# A helical minibinder against a Thermoprotei transcription elongation factor

Target sequence: MGRRKKRRKIQKRVVRIPSVFQCPNCGSVSLSVEFSKADEPGYKTARISCGRCGLRAEYPSPVPDLYQAVDVYNKFIDLFEEGRIQVTFEKPSTGEGAAEEAGESGEGS

Starting binder, 64 residues: SVEELELLKIQFEIMIEIKKEMLKEYRGGEEYEILLELYRSNKRNLRRLKRRIRRMKRRMRENQ

Folding the sequences together gives this model.
Amino acid sequence: MGRRKKRRKIQKRVVRIPSVFQCPNCGSVSLSVEFSKADEPGYKTARISCGRCGLRAEYPSPVPDLYQAVDVYNKFIDLFEEGRIQVTFEKPSTGEGAAEEAGESGEGS
Amino acid sequence: SVEELELLKIQFEIMIEIKKEMLKEYRGGEEYEILLELYRSNKRNLRRLKRRIRRMKRRMRENQ
């Protein structure tokens, strides 16, 4: 028997669904995917960002709720390598220059 | 680093197993086809990650 640890099947918390991935631009494991509710039921939008180099991208279409962060990441990598996704670079919030906070008032939602 | 990539590899393997179990529960249809596509995409990228890790480990051994 020994310490075979891990007869625990896939338990939701222990599985540790991956949420941070290797950024294809800077190579650090600092890329994250965030989901937001889409207007269409059963779908969500995904945004990709790197906390190290500031890479930002929006996944080009809403994805079904079945998608997880790793699924978006894998497809983003394919698009990124093919040059088929637009990315931008924004400085991560540095904690300085709070002058930008102005306003985001474009109320549309 | 190789250690960070090894952790990612383990996490990807776990997610692939979860999708494999979910595929057993769906009986075709749209959700099944979506899961199947994701499963295949994840496997392809896992193979790439494994190969990268293996190559890095080999180079580290030969240079140490």
């Amino acid at each position: 028997m020994g310490r075979r640890k891990k007869r625990r099947k896939i338990q939701k918390r222990v599985v540790r669904i991956p949420s941070v991935f290797q950024c294809p631009n800077c190579g650090s494991v600092s890329l994250s995917v965030e989901f937001s509710k889409a207007d269409e039921p059963g779908y969500k939008t995904a945004r990709i960002s790197c906390g190290r180099c500031g890479l930002r991208a929006e996944y080009p279409s809403p994805v079904p709720d079945l998608y997880q962060a790793v699924d978006v990441y894998n497809k983003f990598i394919d698009l990124f390598e093919e040059g088929r996704i637009q990315v931008t670079f924004e400085k991560p919030s540095t904690g300085e220059g709070a002058a930008e906070e102005a306003g985001e008032s474009g109320e549309g939602s | 680093s190789v250690e960070e990539l090894e952790l990612l590899k383990i996490q990807f393997e776990i997610m692939i197993e979860i999708k494999k179990e979910m595929l057993k529960e769906y009986r075709g249809g749209e959700e099944y086809e979506i899961l199947l596509e994701l499963y295949r995409s994840n496997k392809r990228n896992l193979r790439r990650l494994k190969r990268r890790i293996r190559r890095m480990k080999r180079r580290m051994r030969e240079n140490q």

The site on the elongation factor combined loop residues, including I17, P18, F21, Q22, V29, L66 and Y67, with a helical face bearing V70, D71, Y73, N74, K75, D78 and E81. Binder helix 1 initially covered the mostly nonpolar patch around target F21 and V70, while helix 2 ran from target L66 along the charged face. All structures and binding outcomes here were computed, not measured.

Each candidate was compared with its parent, the best design at that point. Changes always refer to the binder.

## The rim of the site

Q11N was predicted to be neutral for binding. Either amide rested against target P18, so shortening the side chain altered little, and the parent stayed.

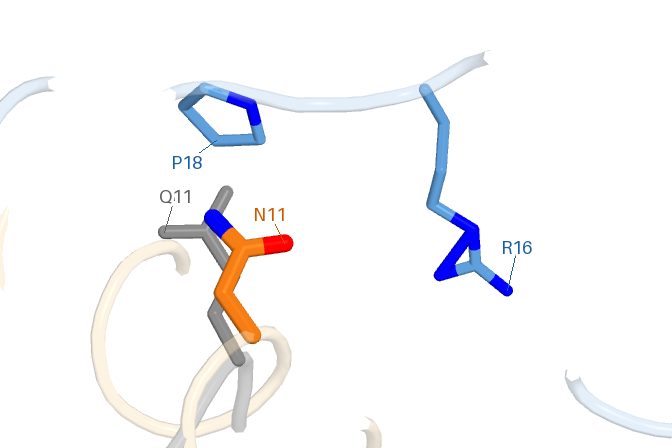
Q11N beside target R16 and P18, with the old side chain gray, the new one orange and target residues blue. In every panel, a dashed line is a polar contact in that particular model; the discussion ignores those that don't recur across predictions.

Introducing E4S+E31N left predicted affinity about the same, and neither change was kept. Serine scarcely reached target V29, where glutamate had packed, and binder position 31 lost its glancing contact with target L66. Elsewhere, binder S41 gained a hydrogen bond to target D78.

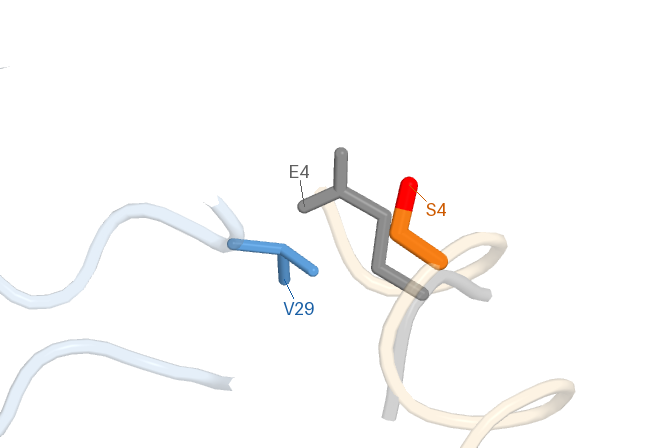
E4S beside target V29.

The E25Q+N45Q substitutions were neutral with respect to computed affinity. Binder position 25 lay off the interface, while the longer Q45 added hydrogen bonds to target D78 and the backbone of target N74. These brought no clear benefit, and the parent stood.

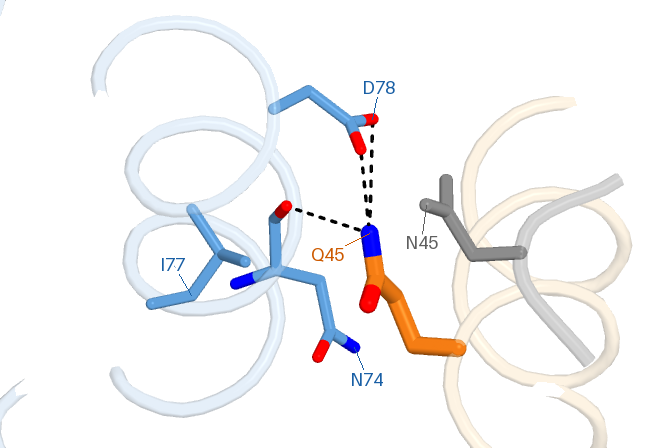
N45Q with target N74, I77 and D78.

I18V+E30R+E31L was neutral for modelled binding and was set aside. The old side chains had at most brushed the target, and none of the replacements held a steady contact, which probably explains the indifference.

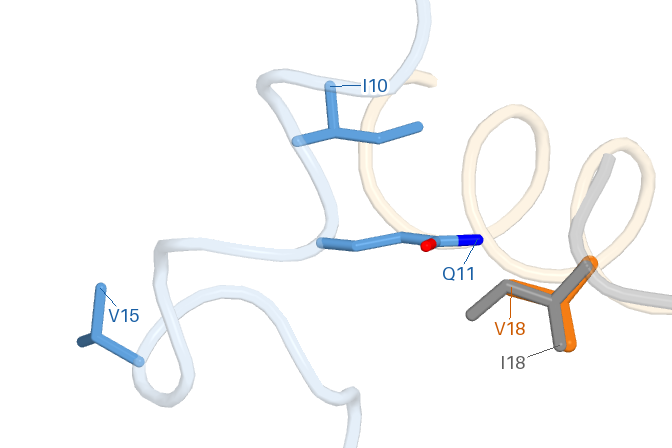
I18V near target I10, Q11 and V15.

## The target helix and the loop before it

Introducing L35V+S41D increased predicted affinity, and this candidate became the parent. The smaller valine drew back from target L66, while aspartate formed a salt bridge with target K75, which serine had only grazed. The charge pair was the likelier source of the gain, though neither change was tried alone.

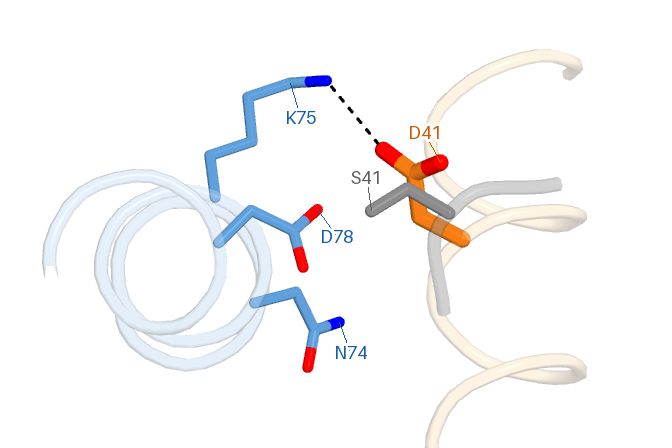
S41D with target N74, K75 and D78.

The L5I+L8D+I34M substitutions reduced predicted affinity and were dropped. Binder M34 fitted more closely against target P64, L66 and Y67, and position 5 remained marginal. Aspartate at position 8, however, gave up leucine's packing against target F21, Q22 and V29. Placing a charge on this largely nonpolar surface may have outweighed any gain.

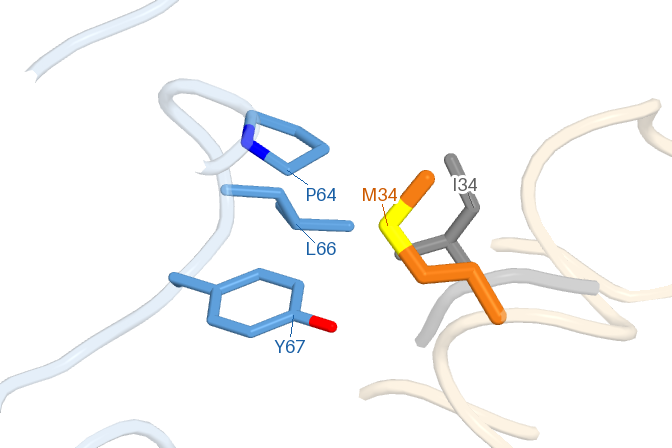
I34M with target P64, L66 and Y67.

## The nonpolar patch and its neighbours

M15W was favorable for predicted binding and was carried forward. Methionine had lain against target I17, P18 and V70; tryptophan traded P18 for F21, which binder F12 no longer covered. The broad indole ring plausibly filled the patch better. Binder N42 also picked up a hydrogen bond to target D71.

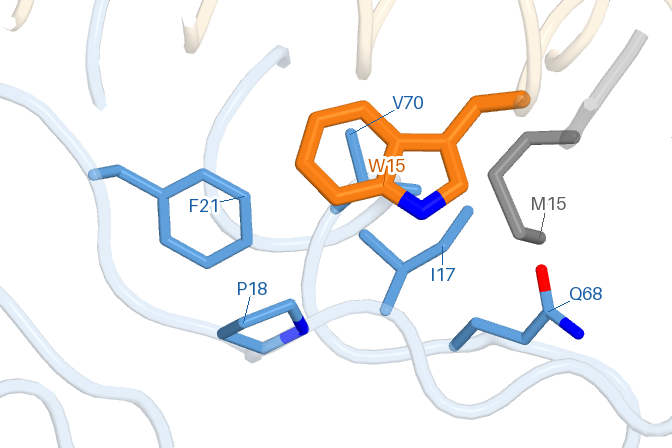
M15W among target I17, P18, F21 and V70.

Introducing Q11N into this parent increased its computed affinity, and the change was kept. Both side chains leaned on target I17, so the contacts did not explain the gain. The same change had been neutral beside target P18 in the starting design, suggesting that its value depended on the intervening changes.

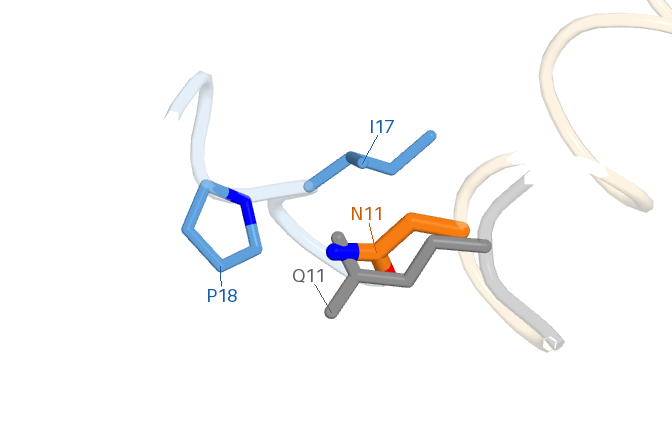
Q11N beside target I17 and P18.

The E4F+L38V substitutions sharply reduced predicted affinity and were discarded. Binder position 4 went from skimming target V29 to packing against F21 and Y73. At position 38, valine kept target Y67 but exchanged D71 for P64 and L66. Such different partners suggested that the binder had shifted, though either change could have been responsible.

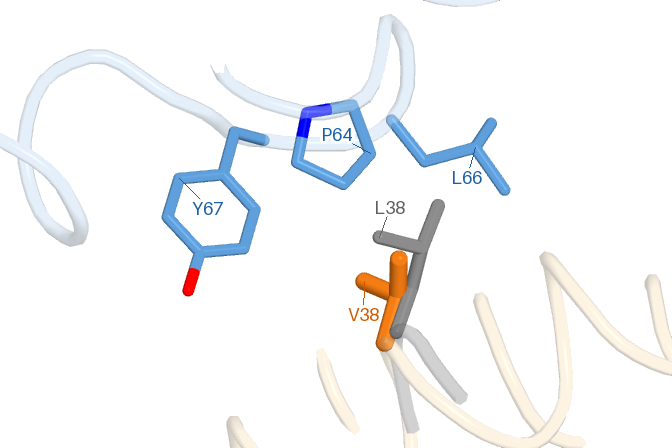
L38V near target P64, L66 and Y67, with the old binder laid onto the new pose.

L5V was unfavorable for modelled binding, so leucine stayed. It had packed against target Q22, which the shorter valine hardly reached. The lost reach may have mattered more than a new contact between binder L8 and target V29.

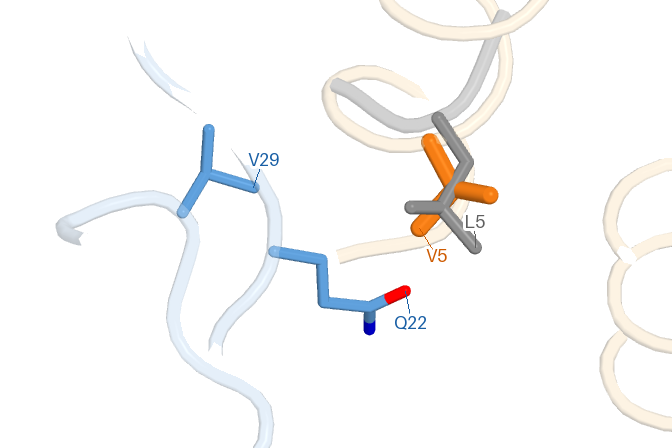
L5V beside target Q22 and V29.

Introducing K24R left expected affinity essentially unchanged. Neither basic side chain engaged the target, and the parent was retained.

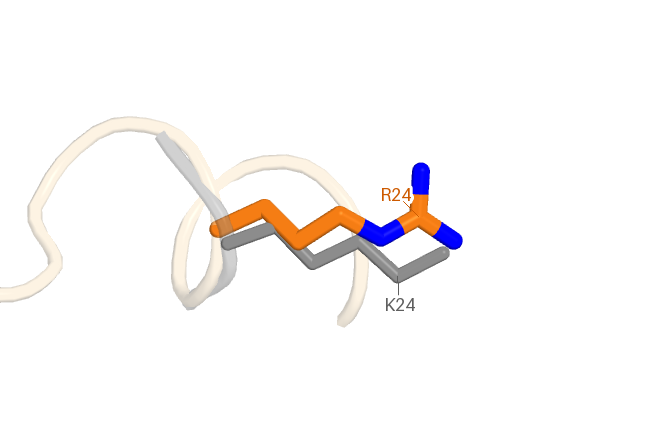
K24R with the old binder laid onto the new pose and no target residue near enough to draw.

## Around target N74 and Q22

The D41T+N42T+N45L substitutions lowered predicted affinity and were not kept. Binder position 41 lost its salt bridge to target K75, position 42 moved its hydrogen bond from target D71 to N74, and L45 touched target N74 without asparagine's hydrogen bond. Losing the charge pair was a plausible cause, consistent with the earlier result for L35V+S41D.

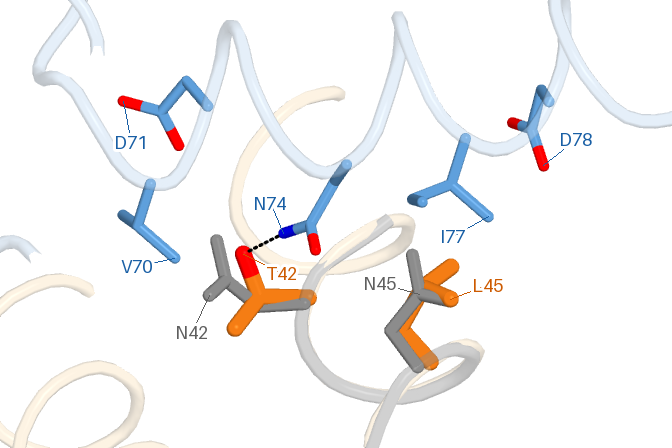
N42T and N45L with target V70, D71, N74, I77 and D78.

L5Q+E31Y was computed to be unfavorable for binding, and the parent stood. Glutamine made only a light contact with target Q22, much as valine had. Tyrosine took glutamate's place against target L66, while binder V35 lost its packing there. Either loss could have contributed.

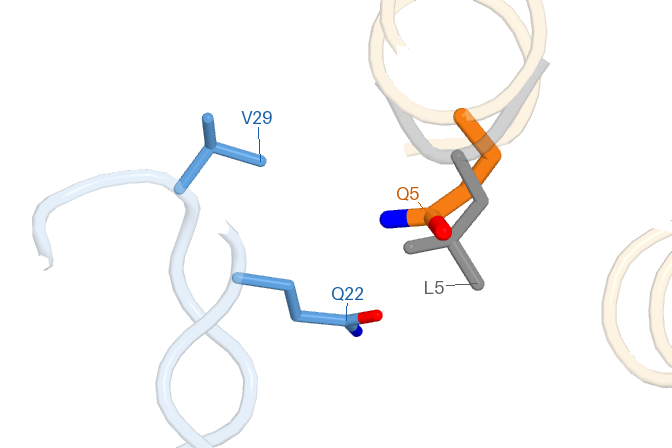
L5Q beside target Q22 and V29.

Introducing L8K+R48M greatly decreased predicted affinity, and both were dropped. Lysine hydrogen-bonded to target Q22 in place of leucine's packing against F21, and methionine could not keep arginine's salt bridge to target D78. Binder F12 also came away from target V70 and Y73, and binder N11 from target I17. With both helices affected, the cost could not be assigned to one change.

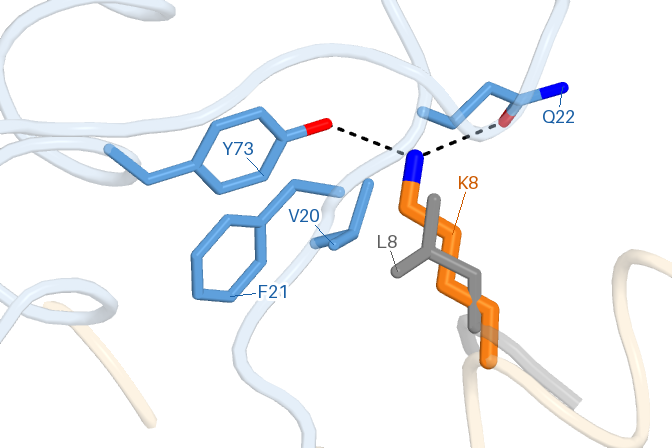
L8K among target V20, F21, Q22 and Y73.

The F12Y+E37D+N45M substitutions enhanced modelled affinity, giving a new parent. Tyrosine kept the contact with target V70, lost Y73 and gained a hydrogen bond to N74. Methionine gave up asparagine's hydrogen bond to target N74 but packed against both N74 and I77. Binder D37 preserved the salt bridge to target K75, and binder R48 switched from target D78 to E81. Tyrosine may have taken over a polar role while methionine added nonpolar contact, but their effects were not separated.

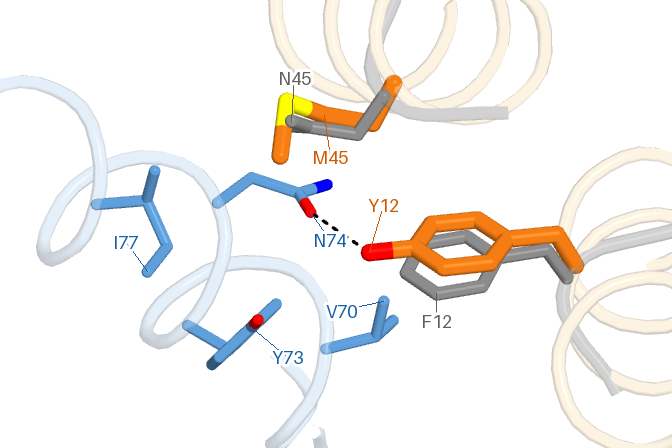
F12Y and N45M with target V70, Y73, N74 and I77.

N42D+R52Q was favorable for predicted binding and was adopted. Glutamine hydrogen-bonded to target Q22, which arginine had only brushed in the parent. Binder position 42 exchanged a hydrogen bond to target D71 for one to N74, while placing a negative charge near D71. The new bonds may have offset that repulsion, but the aspartate was not shown to help by itself.

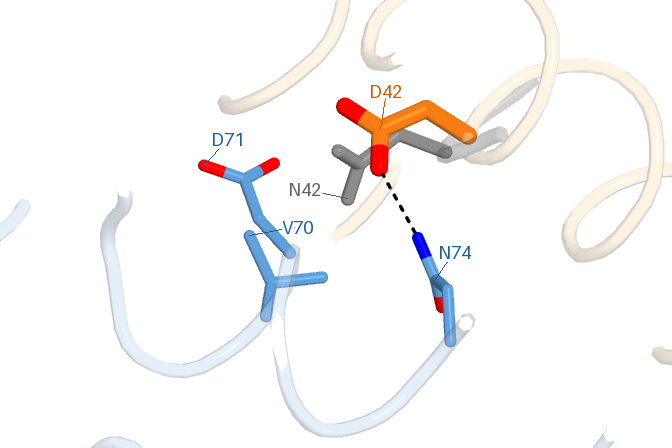
N42D with target V70, D71 and N74.

## The outer face of helix 1

Introducing K9E+L23M left computed affinity about where it was. Neither position had a steady target contact before or after, and although binder M22 regained packing against target L66, the parent stayed.

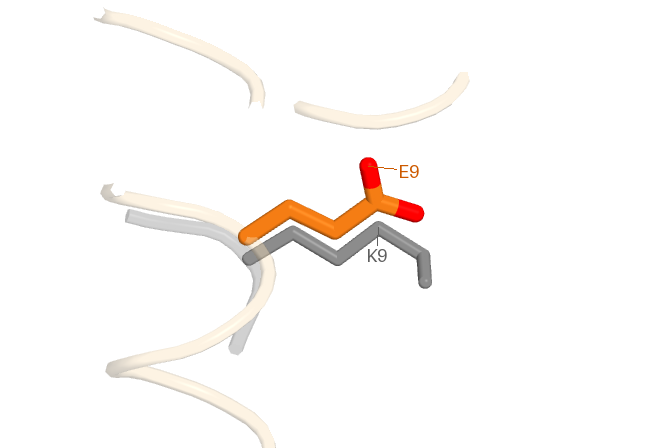
K9E, with no target residue near enough to draw.

## The whole interface

The best design carried Q11N+F12Y+M15W+L35V+E37D+S41D+N42D+N45M+R52Q. Its predicted binding was far better than that of the starting binder, and its interface was modelled with confidence.

Final sequence: SVEELELLKINYEIWIEIKKEMLKEYRGGEEYEIVLDLYRDDKRMLRRLKRQIRRMKRRMRENQ

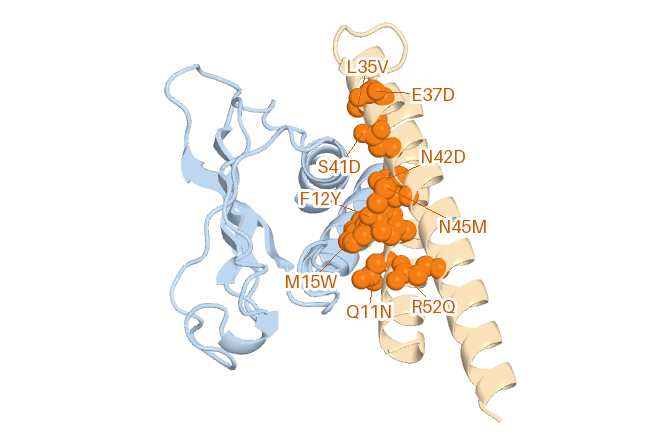
The final complex, with the target pale blue, the binder pale orange and side chains that differ from the start as orange spheres.

On binder helix 1, the predictions favored a large aromatic at position 15, against target F21 and V70, and leucines at 5 and 8, near target Q22 and V29. Asparagine was preferred at 11 in the tryptophan-bearing parent. Tyrosine at 12, able both to pack and to hydrogen-bond to target N74, belonged to a favored combination.

On helix 2, they favored matching the target's charges: acids at 37 and 41 facing target K75, and arginines at 44 and 48 facing target D78 and E81. Alongside these sat binder L38 against target Y67 and D71, M45 against target N74 and I77, and hydrogen-bonding side chains at 42 and 52 for target N74 and Q22. This evidence came from grouped changes, and binder R44, like the K19 that paired with target D71, was never varied.

The predictions argued against valine at binder position 5, and against combinations that put glutamine at 5 or a charge at 8, paired a bulky residue at 4 with a smaller one at 38, or removed the charge at 41 or 48. Changes away from the interface made little predicted difference.